Design review of a minibinder against a Helicobacter DUF3343 domain-containing protein

The binder covered one face of a helix in this Helicobacter DUF3343 domain-containing protein, together with nearby loop and strand residues. The surface mixed small polar groups, exposed hydrophobic side chains and charges of both signs. All structures and binding effects described here were computational predictions, not measurements.

Target sequence: MIKGYVLVFTTSSAFESEAILKDLGITIKLVPTPREFSSDCGISVYFEASKEEFDIIPNALNSAKIEYEIKKI

Starting binder, 94 residues: GELERLLAALRAIVERFRRRHPEDEEYNAKFAILYEELRSAVRSGASLEKIARIARVVVRLAESYERENGSNPDIERVKNAFRRYAEKAARLAQ

Predicted structure:
Amino acid sequence: MIKGYVLVFTTSSAFESEAILKDLGITIKLVPTPREFSSDCGISVYFEASKEEFDIIPNALNSAKIEYEIKKI
Amino acid sequence: GELERLLAALRAIVERFRRRHPEDEEYNAKFAILYEELRSAVRSGASLEKIARIARVVVRLAESYERENGSNPDIERVKNAFRRYAEKAARLAQ
Repeated sequence: MIKGYVLVFTTSSAFESEAILKDLGITIKLVPTPREFSSDCGISVYFEASKEEFDIIPNALNSAKIEYEIKKI
Repeated sequence: GELERLLAALRAIVERFRRRHPEDEEYNAKFAILYEELRSAVRSGASLEKIARIARVVVRLAESYERENGSNPDIERVKNAFRRYAEKAARLAQ
């Protein structure tokens, strides 16, 4: 199980990323961005994903043309 | 401009949804936040592409609402109004 955050730069991107990952069936939650991460947006998408699910995340977000960073924990 | 003048109509549609569907707290909060992001972008002179993109995120959330709760005239009004707004912004960008 891979855990991490999708960090974004706008609230609209956070809401869009949440919707996309939820539709893919990935376990996610909107959370305040952890203080140790640099981000212009105060909201991030926390995820818990299998290895296969994790590999899908960049493809889905890139297809939606969302600017993001992924931080694994 | 016309995109600025249309903001009041979008606000009214979001507020009507909130009044008629007060139990949908998360969606109501997201619609309100996205409306304010859209309004700020328009009033600060953000690119037409960015304006269209914010409006399309509202459409995506309305579609998510429909998948979770079924459709109704109020959510259709939100979806259609923001879709038309996004289309107008995209046309002006060309």

The starting design, the first running best, met the target with its second helix (including Lys30, Ile33, Leu34 and Glu37) and its third (including Arg53, Val57, Arg60, Leu61, Arg67 and Glu68). Mutations refer to the binder, and target residues are identified as such.

Variant 1. Ile33Tyr+Leu34Arg replaced two residues that packed against target Phe15, with Leu34 also touching target Ser12. The predictions suggested it may well bind far less tightly than the running best. No reliable complex emerged. Added bulk and a charge probably suited the surface of the aromatic ring poorly.

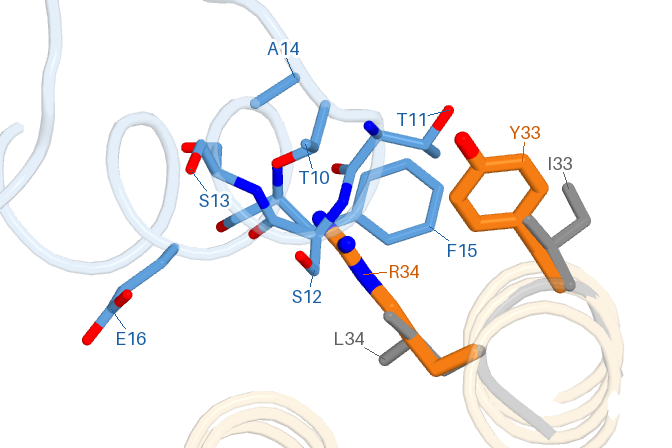
Leu34Arg and Ile33Tyr overlaid on the earlier pose near target Ser12 and Phe15, with old side chains gray, new ones orange and target residues blue. Throughout, dashed lines are the polar contacts of just the one model drawn; some don't hold up in repeat predictions, and the text doesn't count them.

Variant 2. Glu37Ser+Val57Arg+Arg60Leu changed Glu37, hydrogen-bonded to target Ser12; Val57, resting on target Ser12 and Glu16; and Arg60, which lay across target Glu16, Ala19 and Ile20 and paired with that glutamate. Predicted binding was much worse. The pose was uncertain, but serine may have been too short for the hydrogen bonds and arginine too large for valine's place.

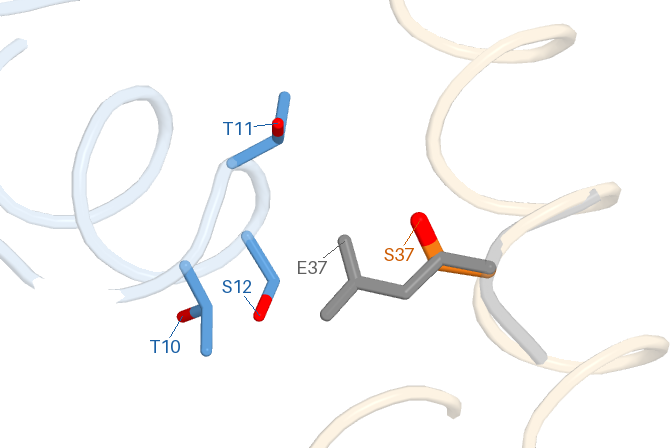
Glu37Ser overlaid on the earlier pose beside target Thr10, Thr11 and Ser12.

Variant 3. Leu34Ser+Glu68Tyr altered the leucine against target Ser12 and Phe15 and the glutamate paired with target Lys22. It seemed to diminish predicted affinity sharply. The binder found no dependable placement, plausibly because hydrophobic cover and a salt bridge were removed together.

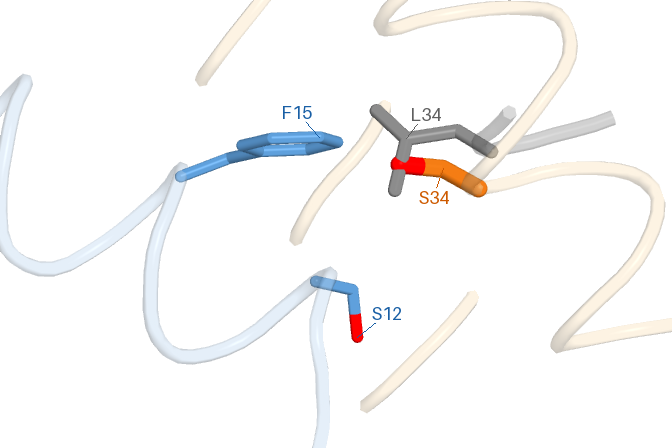
Leu34Ser with target Ser12 and Phe15.

Variant 4. Ile54Asp+Arg60Phe+Arg67Lys changed a residue grazing target Ser12 and the arginines paired with target Glu16 and Asp23. With these in place, the modelled binder appeared to fall far below the running best. Its position was unresolved. Adding an acid and removing a base may have been unfavorable opposite an acidic helix.

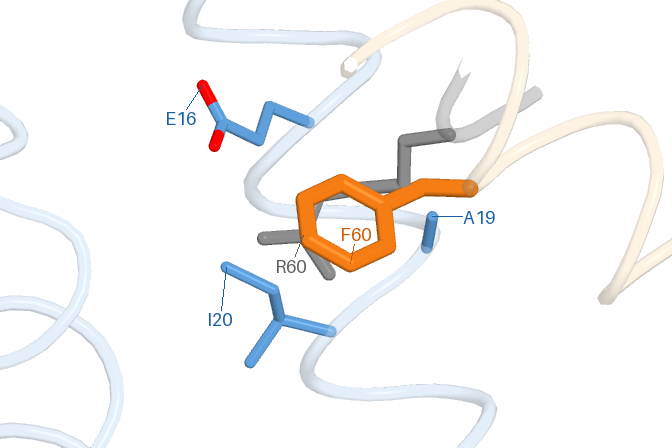
Arg60Phe with target Glu16, Ala19 and Ile20.

Variant 5. Ile54Val+Leu61Val shortened the residue grazing target Ser12 and a leucine packed against target Phe15. As modelled, it may well bind more tightly, and it became the running best. Both valines touched those partners only lightly. Binder Arg67 gained packing against target Asp23, while binder Lys30 came near the like-charged target Lys22. Smaller side chains perhaps let the helices settle differently, but the contacts offered no clear explanation.

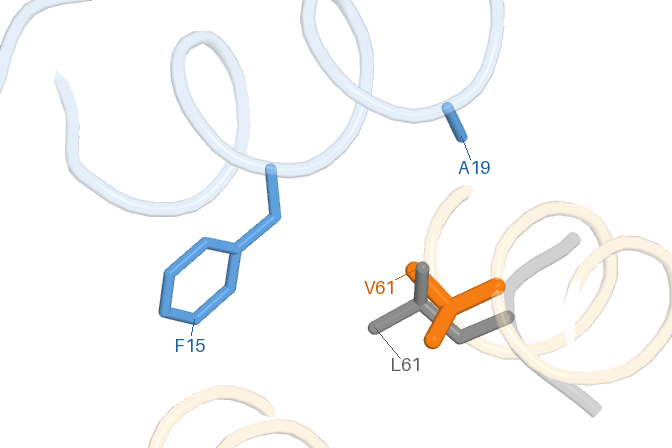
Leu61Val with target Phe15 and Ala19.

Variant 6. Glu37Met+Glu49Asp replaced the glutamate bonded to the side chain and backbone of target Ser12, and another with no lasting target contact. The variant was predicted to bind far worse. No convincing pose formed. Methionine could not have reproduced the carboxylate's hydrogen bonds, making it the likelier cause.

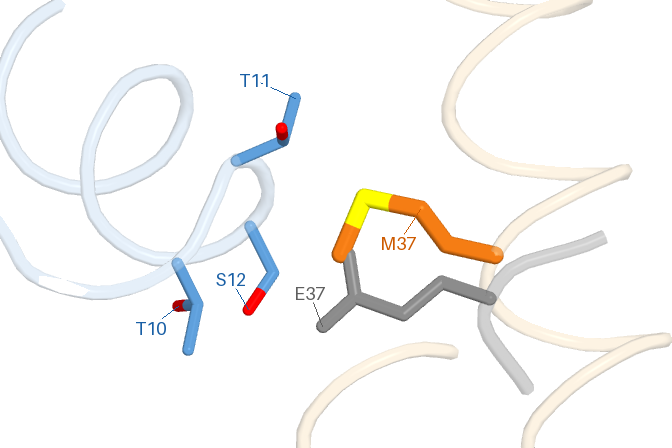
Glu37Met with target Thr10, Thr11 and Ser12.

Variant 7. Glu26Arg+Leu34Ile+Glu37Thr changed an acid lying near target Glu18, the leucine on target Phe15 and the hydrogen-bond partner of target Ser12. Computed affinity seemed to drop steeply, and the docking was unreliable. Any relief of repulsion at position 26 was presumably outweighed by threonine's short reach or isoleucine's different branching.

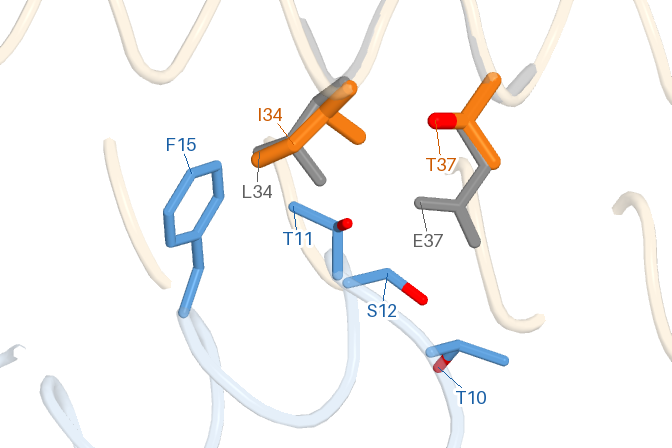
Glu37Thr and Leu34Ile overlaid on the earlier pose near target Ser12 and Phe15.

Variant 8. Glu37Gln+Glu68Gln neutralized the partners of target Ser12 and Lys22. So altered, the binder appeared to underperform the running best by a wide margin in prediction. Gln37 kept a hydrogen bond to the serine's backbone but not its side chain, Gln68 merely rested against the lysine, and binder Ile33 lost touch with target Thr11. Similar shape apparently could not stand in for charge at one or both positions.

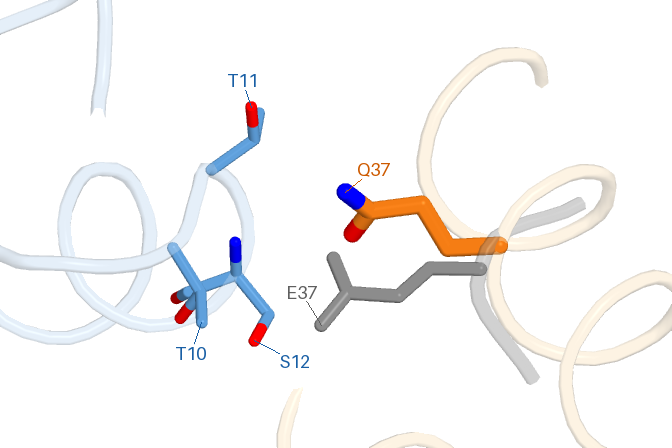
Glu37Gln with target Thr10, Thr11 and Ser12.

Variant 9. Lys30Leu+Arg53Phe replaced Lys30, which lay on target Phe15 and paired with target Glu18, and Arg53, which paired with target Glu16 and bonded to the backbone of target Ala64 and Lys65. The model indicated it may well bind much more weakly. No trustworthy arrangement was found, probably because neither hydrophobic replacement could supply those polar interactions.

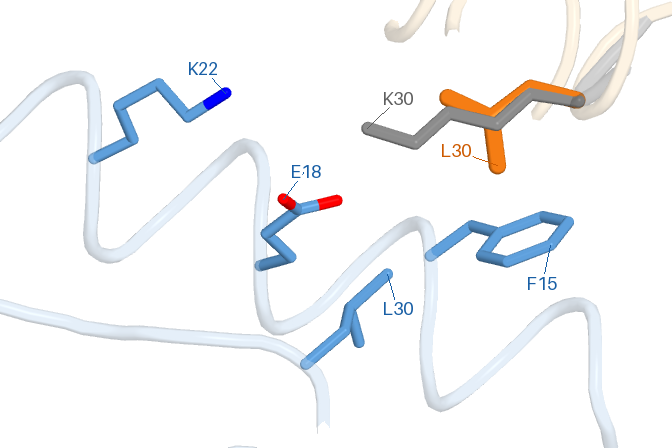
Lys30Leu overlaid on the earlier pose near target Phe15, Glu18 and Lys22.

Variant 10. Tyr27Trp+Lys30Trp changed a tyrosine brushing target Lys22 and the lysine paired with target Glu18. Predicted binding was worse. Trp27 made no consistent contact, while Trp30 lay against target Thr11, Phe15 and Ile43. Binder residues 34, 37 and 54 gained packing around target Thr10 to Ser12, but binder Ile33 left target Phe15 and binder Arg60 lost its salt bridge and its contact with target Ile20. The added packing apparently did not repay those losses and the missing lysine charge.

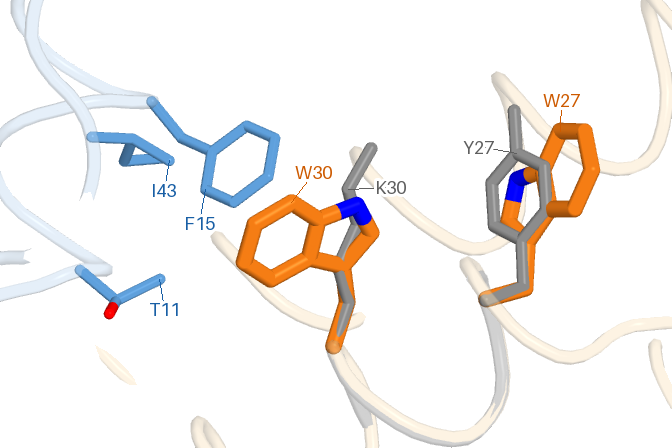
Lys30Trp and Tyr27Trp, with the old binder overlaid on the new pose, near target Thr11, Phe15 and Ile43.

Variant 11. Val54Ala+Val61Ile+Glu68Arg changed the valines grazing target Ser12 and Phe15 and the acid paired with target Lys22. It seemed to lower modelled affinity. Ile61 packed against the phenylalanine, but Ala54 lost contact and Arg68 put a positive charge beside the lysine. Binder Glu37 also lost its bond to the backbone of target Ser12. Charge repulsion was a likely contributor.

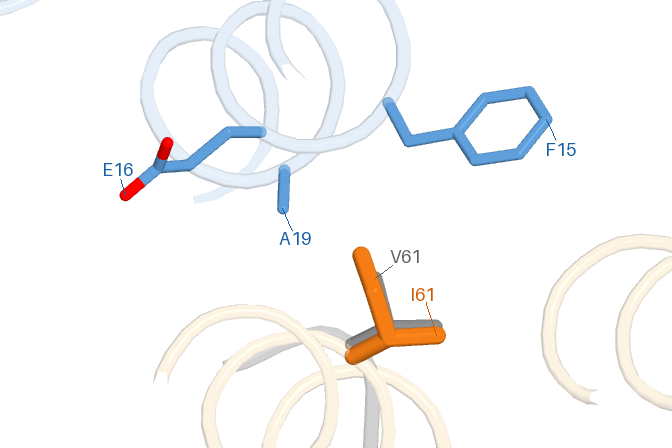
Val61Ile with target Phe15, Glu16 and Ala19.

Variant 12. Arg53Tyr+Arg60Leu+Arg67Tyr replaced the arginines paired with target Glu16 and Asp23. With these mutations, the predicted binder trailed the running best by far. Tyr53 touched target Ser12 and hydrogen-bonded to target Glu16, Leu60 lay on target Glu16 and Ala19, and Tyr67 made no lasting contact. Neutral side chains seemed poor substitutes for the salt bridges and the bonds to the target's backbone.

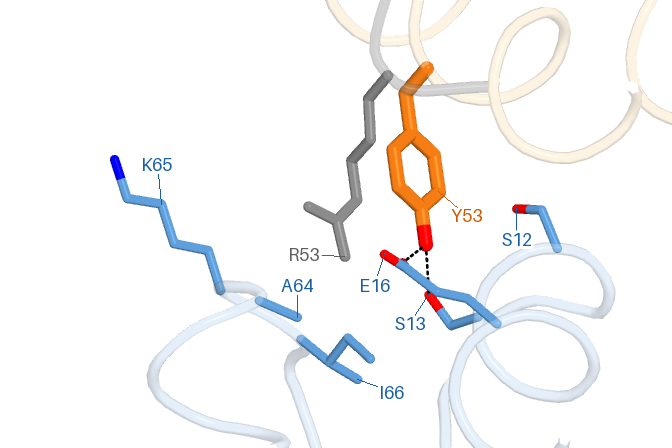
Arg53Tyr with target Ser12, Glu16, Ala64 and Lys65.

Variant 13. Tyr27Trp+Arg53Glu changed the tyrosine brushing target Lys22 and the arginine linking target Glu16 to the backbone of target Ala64 and Lys65. By prediction, it may well bind far less tightly. Trp27 again had no stable partner, and Glu53 sat near target Glu16. Turning attraction into repulsion probably accounted for much of the loss.

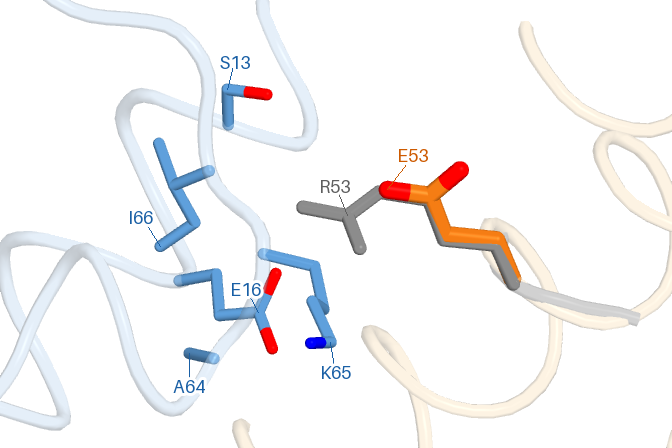
Arg53Glu with target Glu16, Ala64 and Lys65.

Variant 14. Ile33Met+Arg67Lys+Tyr85Phe changed the isoleucine on target Thr11 and Phe15, the arginine paired with target Asp23, and a fourth-helix tyrosine without steady target contact. Predicted binding was better, and this became the running best. Met33 kept the same partners, Lys67 kept the salt bridge, and Phe85 stayed out of the interface. Flexible methionine may have fitted the ring better, although no mutation could be credited separately.

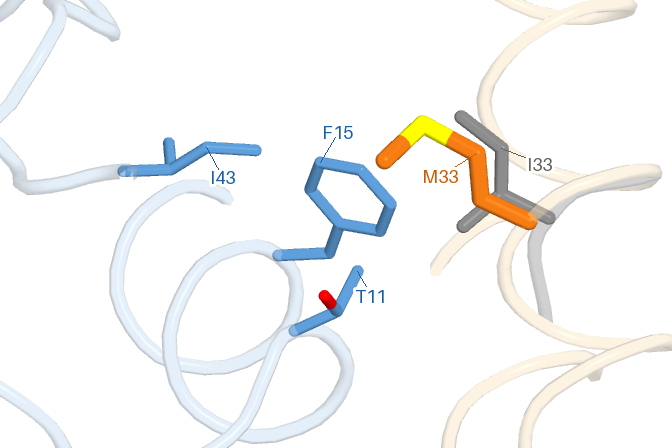
Ile33Met with target Thr11, Phe15 and Ile43.

Variant 15. Lys30Ala+Glu68Leu replaced the salt-bridge partners of target Glu18 and Lys22. It seemed to reduce computed affinity greatly. The binder adopted a different pose, with Ala30 against target Pro32 and Leu68 against target Lys29, suggesting that one or both charge pairs had helped to orient it.

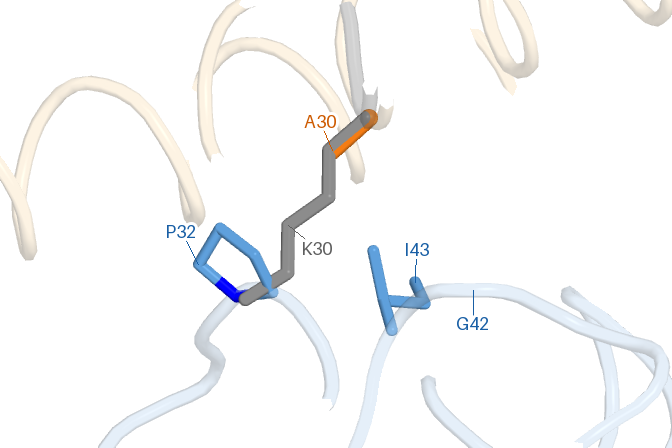
Lys30Ala, with the old binder overlaid on the new pose, near target Pro32, Gly42 and Ile43.

Variant 16. Leu34Glu+Lys67Met changed the leucine on target Ser12 and Phe15 and the lysine paired with target Asp23. The resulting binder was predicted to lag far behind the running best. Its placement could not be established. A carboxylate against the aromatic ring and the loss of a charge pair were both plausible causes.

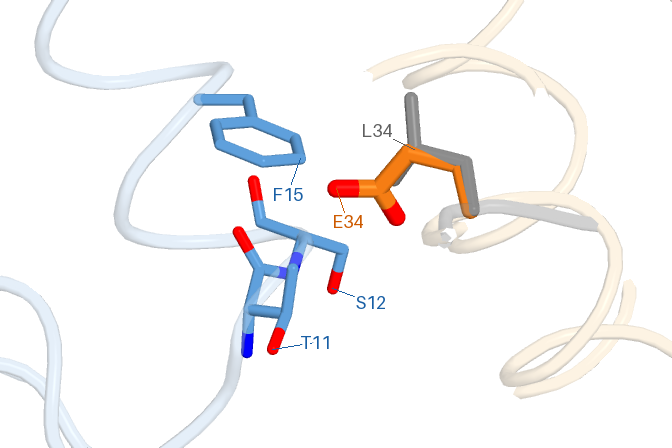
Leu34Glu overlaid on the earlier pose near target Thr11, Ser12 and Phe15.

Variant 17. Arg53Lys+Arg60Lys changed Arg53, which by then bonded to the backbone of target Ala64 and Lys65 without a salt bridge, and Arg60, which paired with target Glu16. The modelling suggested it may well bind more tightly, and it became the running best. Lys53 paired with target Glu16 and kept the bond to target Ala64. Lys60 still lay across target Glu16, Ala19 and Ile20, but formed no salt bridge. The slimmer side chains perhaps fitted better while preserving positive charge.

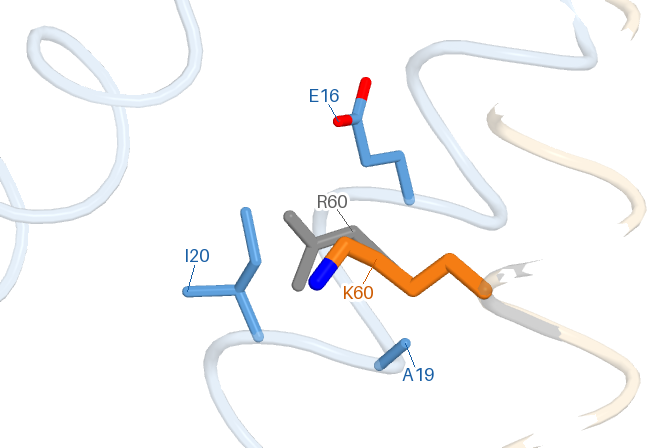
Arg60Lys with target Glu16, Ala19 and Ile20.

Variant 17 was the best design overall, carrying Ile33Met+Arg53Lys+Ile54Val+Arg60Lys+Leu61Val+Arg67Lys+Tyr85Phe. It was predicted to bind far better than the starting design, with a confidently modelled interface.

Final binder: GELERLLAALRAIVERFRRRHPEDEEYNAKFAMLYEELRSAVRSGASLEKIAKVARVVVKVAESYEKENGSNPDIERVKNAFRRFAEKAARLAQ

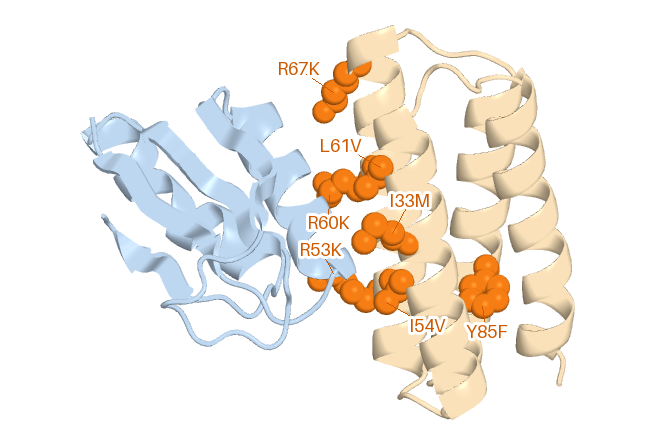
The final complex, with the target pale blue, the binder pale orange and side chains that differ from the start as orange spheres.

Because every variant combined mutations, preferences at single positions remained inferences. The predictions favored a hydrophobic center on the binder, with Met33 and Leu34 covering target Phe15 and compact valines at 54, 57 and 61. They also favored Glu37 bonding to target Ser12, as every variant replacing it fared far worse.

Around that center, the predictions favored complementary charges: binder Lys30 for target Glu18, Lys53 for target Glu16 and the Ala64 backbone, Lys67 for target Asp23, and Glu68 for target Lys22. Position 60 suited a long, basic side chain lying across target Glu16, Ala19 and Ile20. They argued against polar or charged residues at 34, like charges facing target Glu16 or Lys22, and trading salt bridges for hydrophobic or aromatic bulk.